Researcher: The target is a protein-tyrosine-phosphatase from Alphaproteobacteria: MKRILFVCLGNICRSPAAEAVFAARAAVAGLRVMVDSAGTGDWHIGDPPYPPMIRAAAARGYDLSALRARQVAAADFDAFDLILAMDRKNLTALDRLRPTGSLTPVRLFLDGIEGMAQNEVPDPYYTRDFAESLDLIEAATDALIERISRVG

The starting minibinder is: GLSEEEKEELRLRAIRAAARKLEGVDPELSEVAREMASLSAPELAAYFRGLIEEEPELWKRAIRVLRERSSDREFHMFMESVLKIMERYP

Here is the predicted structure of the unmutated complex.
């Protein structure tokens, strides 16, 4: 069972959505995974996901409402097999947090997806475009599930 | 605690600081920077609302540049300031 952590800045929009979308689509594909999400910032610890993001995800059949924000920790490098960052600032923060000797893969969630112009998931808390971020999250989820399923 | 006037002053400072990070990137973002540097709080609320609703690609490009040029804490403070000013002046 592959253990995957999704990481963004606040853990209230992008990464909780990625957690819920990936879990739902992996279940449909018959892929056994353990997923979680966390933020590089500390402003929202304990908060539910941002209500407009909850609504946008719910309109597509994903329930984020029970999720609560937490900050990513050094222990996460041992707890997960793959850590996926939403943008390069998240990636830089994860590199700084990495424990000495950890080899856990840390990559951009959108990296290497054929035909995708974006390398980062925009933060809809600030862009106010929740549909754009969800579209990217769904596309990256499908690509990753396909990749894991082929190796598997 | 800070008064509402003191909170608004801090929010304006955060917005003015962000404006300096947009200056000189290109003509459109330089205009955004000038507005962010000079408008009052009620005028900023209307201005940001207009960008988000009517020029969303310019808004998103400004956000991307600010994200690249700011620490996580600076970026968070700027965006909270924008959202709070917009809430105060609907």
């Amino acid at each position: 069972m592959k253990r995957i952590l999704f990481v963004c800045l606040g853990n209230i929009c992008r990464s909780p959505a990625a957690e819920a979308v990936f879990a739902a689509r992996a279940a449909v594909a018959g892929l056994r995974v353990m997923v979680d999400s966390a933020g590089t910032g500390d402003w929202h610890i304990g908060d539910p996901p941002y209500p407009p993001m909850i609504r946008a995800a719910a309109a597509r059949g994903y329930d984020l409402s029970a999720l609560r924000a937490r900050q990513v920790a050094a222990a996460d490098f041992d707890a997960f097999d793959l850590i996926l960052a939403m943008d390069r600032k998240n990636l830089t923060a994860l590199d700084r947090l990495r424990p000495t000797g950890s080899l856990t893969p840390v990559r951009l969630f959108l990296d290497g997806i054929e035909g995708m112009a974006q390398n980062e998931v925009p933060d809809p808390y600030y862009t106010r475009d929740f549909a754009e971020s969800l579209d990217l999250i769904e596309a990256a989820t499908d690509a990753l599930i396909e990749r894991i399923s082929r190796v598997g | 605690g800070l008064s509402e006037e003191e909170k608004e002053e801090l929010r304006l400072r955060a917005i003015r600081a962000a404006a300096r990070k947009l200056e000189g990137v290109d003509p459109e973002l330089s205009e955004v920077a000038r507005e962010m540097a000079s408008l009052s709080a009620p005028e900023l609320a209307a201005y940001f609302r207009g960008l988000i609703e009517e020029e969303p690609e310019l808004w998103k490009r400004a956000i991307r540049v600010l994200r690249e040029r700011s620490s996580d804490r600076e970026f968070h403070m700027f965006m909270e300031s924008v959202l709070k000013i917009m809430e105060r002046y609907p």

Modeller: All structures and binding effects here are computed, not measured.

Researcher: The first mutant has R67D, R73I and L83Y. Binder Arg67, on helix 4, pairs with target Asp87 near the positive Arg14 and Lys89. On helix 5, Arg73 grazes target Asp42 and Trp43, and Leu83 meets target Tyr125. Is it worth keeping?

Modeller: No, predicted binding declines. No reliable pose emerges, so contacts cannot explain why.

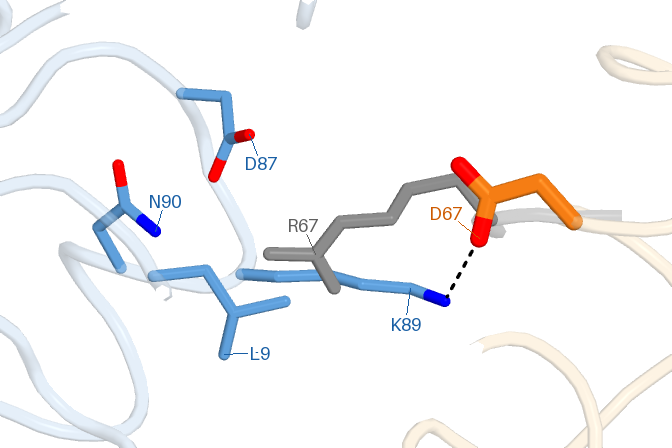
R67D near target Asp87 and Lys89, with the old side chain gray, the new orange and target residues blue. In every panel, a dashed line is a polar contact in that particular model; the discussion ignores those that don't recur across predictions.

Researcher: How do R67M, F75L and M79I change binding? Binder Phe75 and Met79, on helix 5, both lean on target Tyr126.

Modeller: They greatly boost predicted binding, making this mutant the incumbent. Met67 grazes target Lys89, which now pairs with binder Asp72. Leu75 and Ile79 hold target Tyr126, and Ile79 adds Tyr125. Less charge repulsion and broader packing may both help.

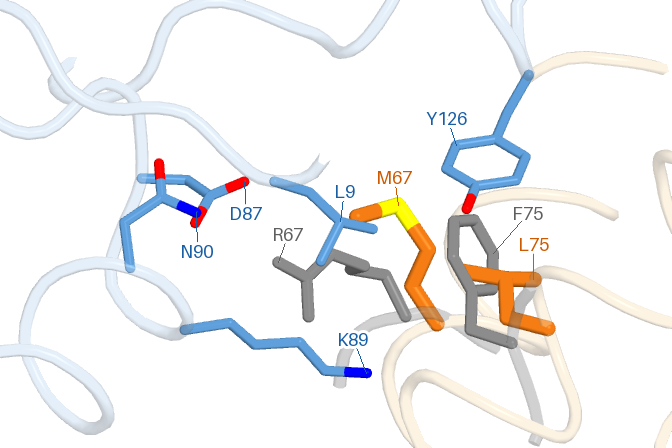
R67M and F75L with target Asp87, Lys89 and Tyr126.

Researcher: Does M67Y, replacing that loosely engaged methionine, strengthen binding?

Modeller: Yes, greatly in the prediction, and it joins the incumbent. Tyr67 packs against target Asp87, Lys89 and Glu120, hydrogen bonding to Glu120 and the Arg88 and Lys89 backbones. Binder Arg64 gains a salt bridge to Glu120, while Asp72 loses its own. A neutral ring with a hydroxyl seems to suit this patch of mixed charges.

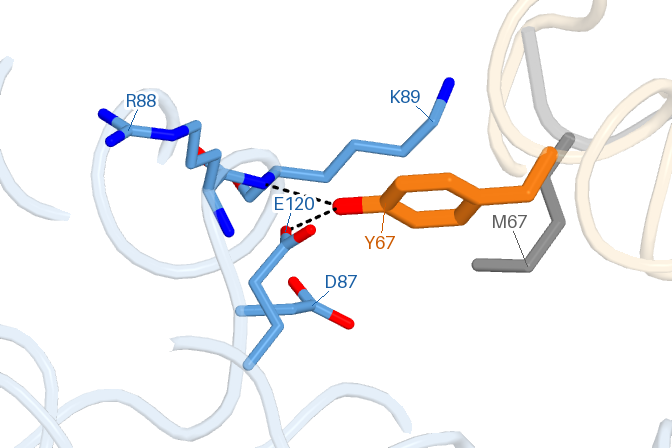
M67Y with target Asp87, Arg88, Lys89 and Glu120.

Researcher: Say what I63F does to the interaction. Binder Ile63, on helix 4, rests against target Tyr126.

Modeller: It loosens the modelled interaction. Phe63 keeps Tyr126 and adds target Thr127, so the contacts alone don't explain the loss.

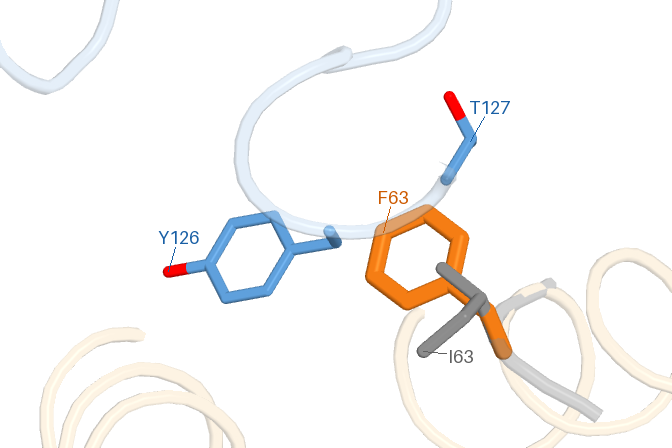
I63F with target Tyr126 and Thr127.

Researcher: Binder Lys60, on helix 4, touches target Thr127 and forms salt bridges with Asp129 and Glu132. Is K60Y worth adopting?

Modeller: No, predicted binding falls sharply. Tyr60 touches target Pro122 and Thr127 and hydrogen bonds to Glu132, but both bridges vanish. That acidic pair probably needs a positive partner.

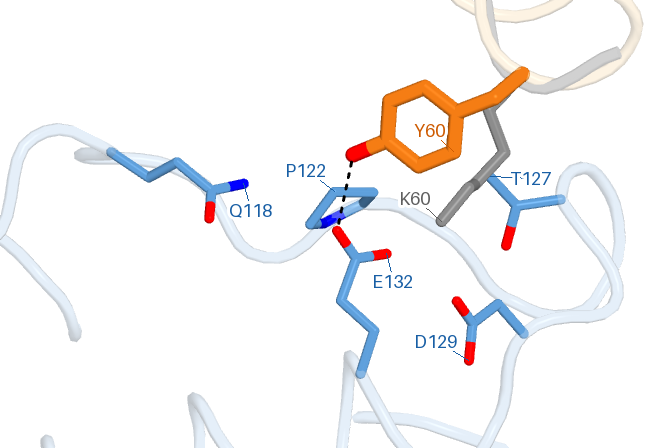
K60Y with target Pro122, Thr127, Asp129 and Glu132.

Researcher: How do Y67L, H76E and I79M affect binding? They replace the tyrosine at target Glu120, the helix 5 histidine on target Trp43, and the isoleucine on target Tyr125 and Tyr126.

Modeller: They erode predicted binding. Glu76 hydrogen bonds to Trp43 and Met79 adds target Arg128, but Leu67 only brushes target Lys89. Losing the tyrosine's network may outweigh those gains.

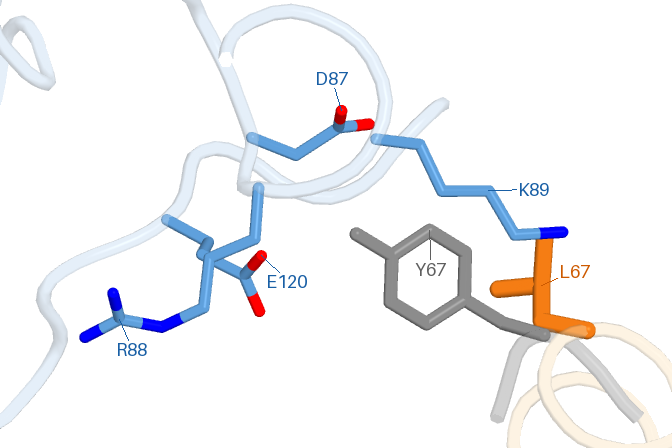
Y67L with target Asp87, Lys89 and Glu120.

Researcher: Do I52P, I63F and D72L strengthen binding? Binder Ile52 on helix 3, Ile63, and Asp72 on helix 5 touch target Arg128, Tyr126 and Leu9, respectively.

Modeller: No, computed binding gets much weaker, and the binder's placement is uncertain. Proline might disrupt helix 3, and I63F is already unfavorable alone.

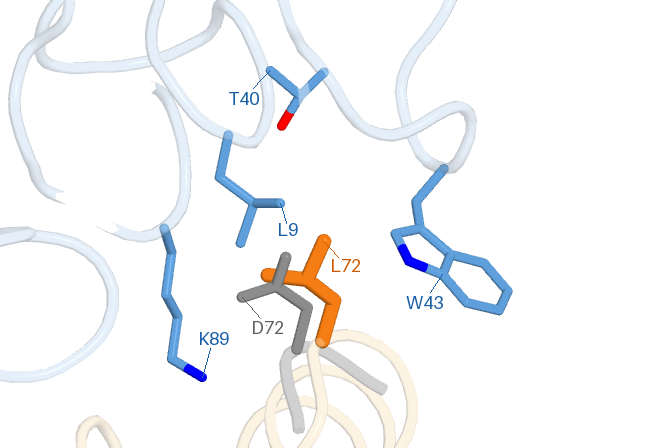
D72L with target Leu9, Trp43 and Lys89.

Researcher: What does H76G do, removing the binder's ring from target Trp43?

Modeller: It loosens the predicted interaction. Gly76 loses Trp43 and only skims target Tyr126. Lost packing and a more flexible helix are plausible causes.

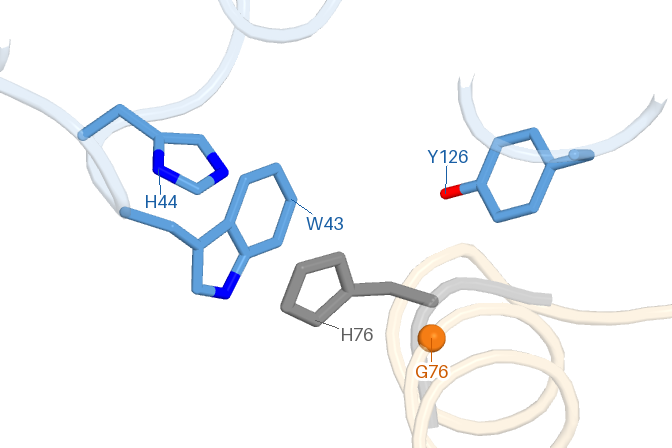
H76G with target Trp43, His44 and Tyr126.

Researcher: Are I63V, Y67H and L75F worth keeping? Binder Ile63 and Leu75 share target Tyr126, while Tyr67 bonds to target Arg88, Lys89 and Glu120.

Modeller: No, predicted binding declines steeply. All three new residues touch Tyr126, and His67 retains Lys89 but loses Arg88 and Glu120. Its shorter reach may matter, though no edit is isolated.

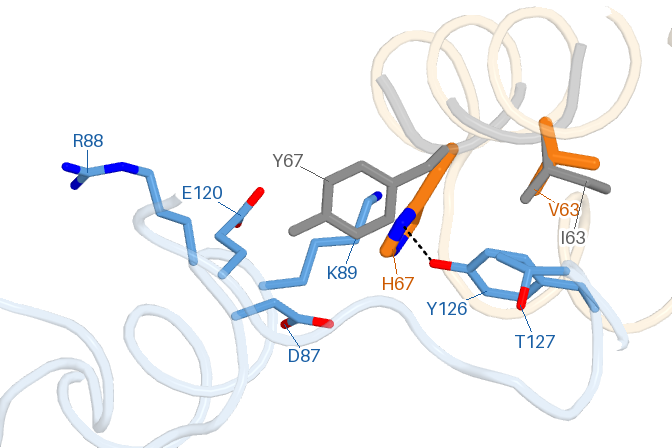
Y67H and I63V with target Lys89, Glu120 and Tyr126.

Researcher: Explain how I52R, K60R and L75F change binding. The old residues meet the target at Arg128, the acidic pair and Tyr126, respectively.

Modeller: They severely erode modelled binding. Arg60 preserves both salt bridges and Phe75 keeps Tyr126, but Arg52 puts positive charge beside Arg128. That repulsion may contribute, as may binder Tyr67 losing its hydrogen bond to target Glu120.

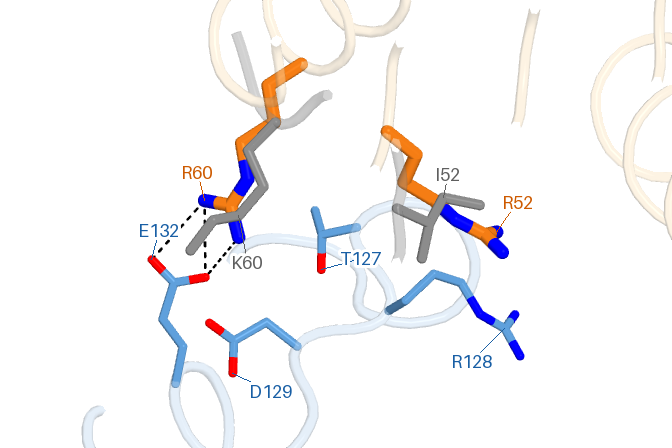
K60R and I52R with target Arg128, Asp129 and Glu132.

Researcher: Do I63M, L75P and E80R strengthen binding? The first two sites touch target Tyr126, and binder Glu80, on helix 5, hydrogen bonds to target Tyr125.

Modeller: No, predicted binding stays about the same, so the incumbent stands. Met63 adds target Thr127. Pro75 meets target Leu9 and Trp43, its backbone bonding to Tyr126, while Arg80 loses the Tyr125 bond. Gains and losses may cancel.

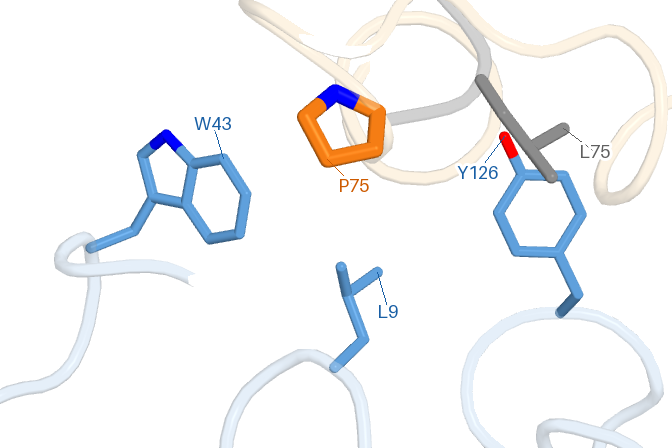
L75P with target Leu9, Trp43 and Tyr126.

Researcher: Say what E9A, Y67S and H76E do. Binder Glu9, on helix 1, has no lasting target contact, whereas Tyr67 fills the target's Lys89 patch and His76 meets its Trp43.

Modeller: They loosen the computed interaction. Ala9 stays unengaged, and Glu76 hydrogen bonds to target Trp43, His44 and Tyr126. Ser67 keeps only its backbone bond to Lys89, and is probably too small to replace the ring.

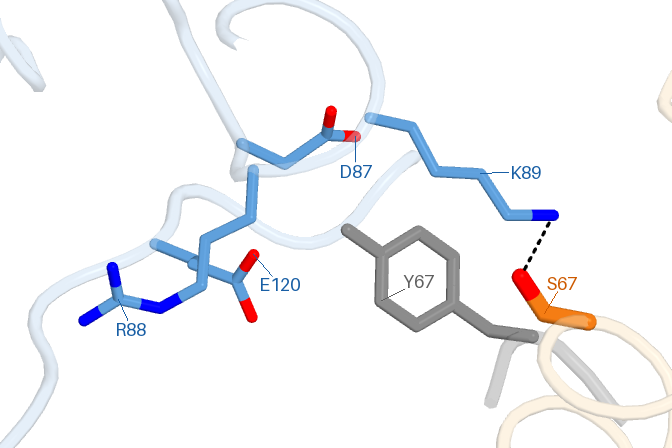
Y67S with target Asp87, Lys89 and Glu120.

Researcher: Would Y67D, L75V and E80M be worth adopting? These binder sites face target Lys89, Tyr126 and Tyr125, respectively.

Modeller: No, expected binding drops heavily. Asp67 forms a salt bridge with Lys89, Val75 keeps Tyr126, and Met80 touches Tyr125 without a hydrogen bond. The new charge pair apparently cannot repay the lost packing and bonds.

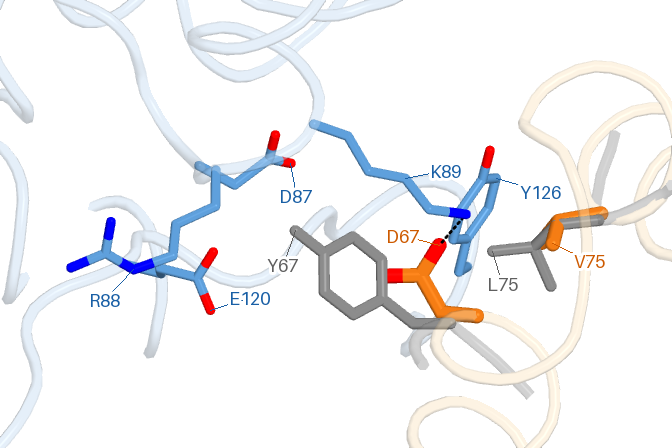
Y67D and L75V with target Lys89, Glu120 and Tyr126.

Researcher: How do I52D, K60V and L83D change binding? Binder Ile52 and Leu83 touch target Arg128, Leu83 also meets target Tyr125, and Lys60 bridges the acidic pair.

Modeller: They greatly erode predicted binding, leaving no trustworthy pose. Removing both hydrophobic packing and the lysine's charge is a possible cause.

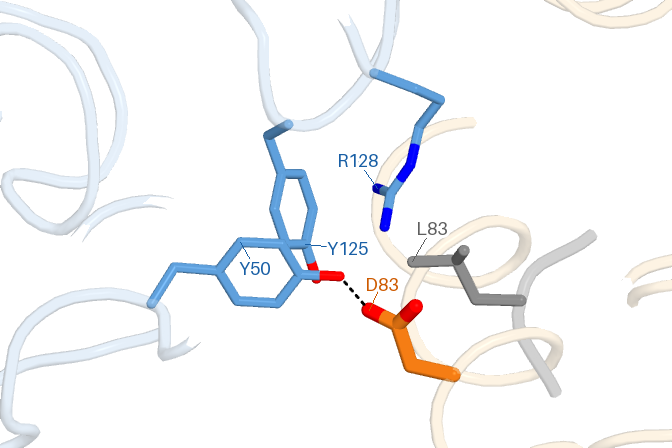
L83D with target Tyr50, Tyr125 and Arg128.

Researcher: Binder Ser70, in a loop, hydrogen bonds through its backbone to target Lys89. Does S70Y strengthen binding?

Modeller: No, modelled binding barely changes, and serine stays. Tyr70 makes the same bond, presumably because it needs no particular side chain.

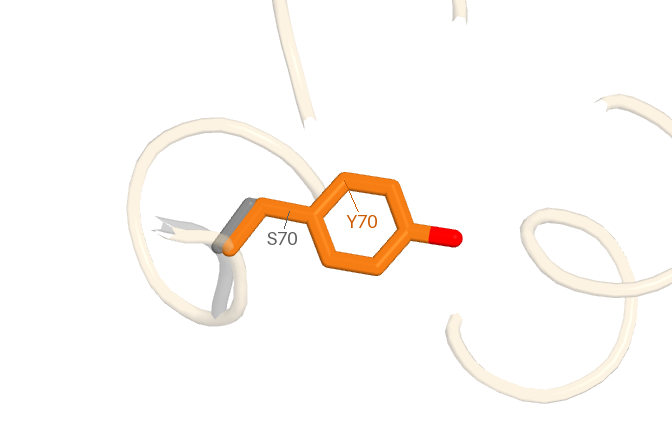
S70Y, with no target residue close enough to draw.

Researcher: What about K60H, S70L and S71Y? Binder Lys60 holds the acidic pair, and both loop serines adjoin target Lys89, Ser71 only faintly.

Modeller: The predicted interaction loosens greatly. Leu70 keeps the backbone bond and Tyr71 finds no stable partner. His60 still touches target Thr127 and Asp129 but, probably being mostly neutral, forms neither bridge, which may contribute.

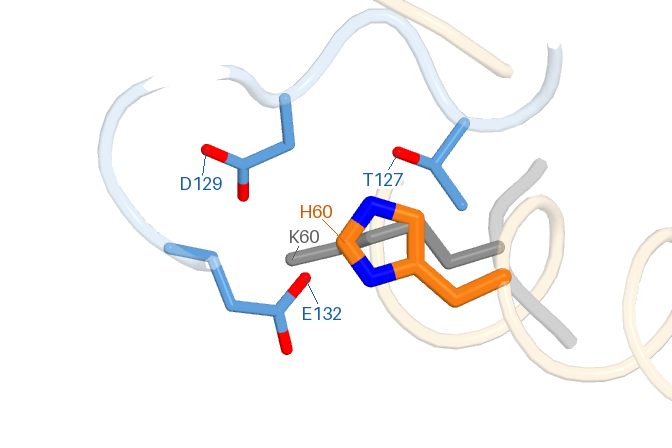
K60H with target Thr127, Asp129 and Glu132.

Researcher: Is H76E worth keeping alone, replacing the histidine against target Trp43?

Modeller: No, predicted binding declines sharply. Glu76 touches and hydrogen bonds to Trp43, but binder Tyr67 trades bonds to target Glu120 and the Lys89 backbone for one to Asp87. Trp43 may prefer a ring. The contacts don't explain why the combined mutants carrying H76E lose less.

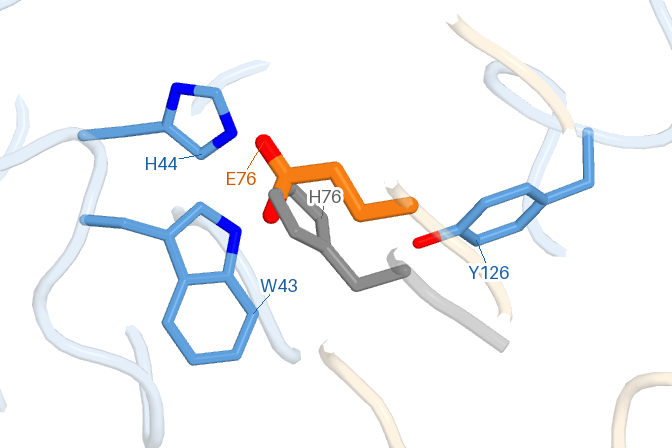
H76E with target Trp43, His44 and Tyr126.

Researcher: Explain how I52M, I63Q and R73E change binding. The binder's isoleucines touch target Arg128 and Tyr126, and its Arg73 grazes target Trp43.

Modeller: They strongly erode computed binding, although Met52 and Gln63 keep those partners and Glu73 settles against Trp43. Polar glutamine may suit Tyr126 poorly, but its effect isn't isolated.

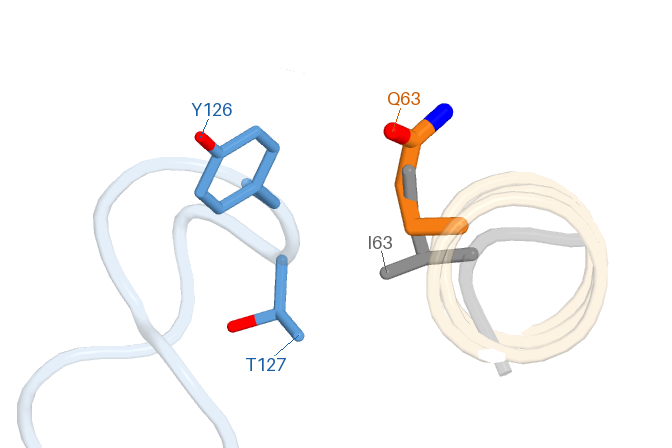
I63Q with target Tyr126 and Thr127.

Researcher: Which design is best overall?

Modeller: The incumbent, carrying R67Y, F75L and M79I, is predicted to bind far better than the start: GLSEEEKEELRLRAIRAAARKLEGVDPELSEVAREMASLSAPELAAYFRGLIEEEPELWKRAIRVLYERSSDRELHMFIESVLKIMERYP

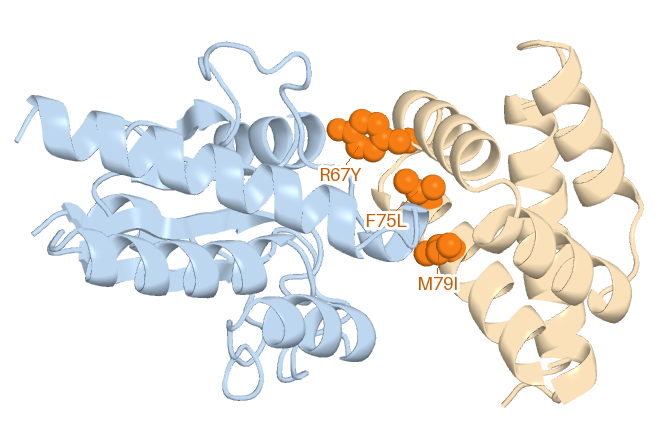
The final complex, with the target pale blue, the binder pale orange and the changed side chains as orange spheres.

Researcher: What does this target want from a binder?

Modeller: The predictions favor tyrosine at binder position 67, packing and hydrogen bonding among target Asp87, Arg88, Lys89 and Glu120. They also favor a positive lysine at 60 for target Asp129 and Glu132, and histidine at 76 against target Trp43. Single edits support all three.

Around target Tyr125, Tyr126 and Arg128, they favor aliphatic side chains at binder positions 52, 63, 75, 79 and 83, though that evidence comes mostly from combined edits. Position 70 works through its backbone and tolerates tyrosine.

They argue against removing the charge at 60, phenylalanine at 63, smaller or charged residues at 67, and glycine or glutamate at 76. More tentatively, they also disfavor charge or proline at 52.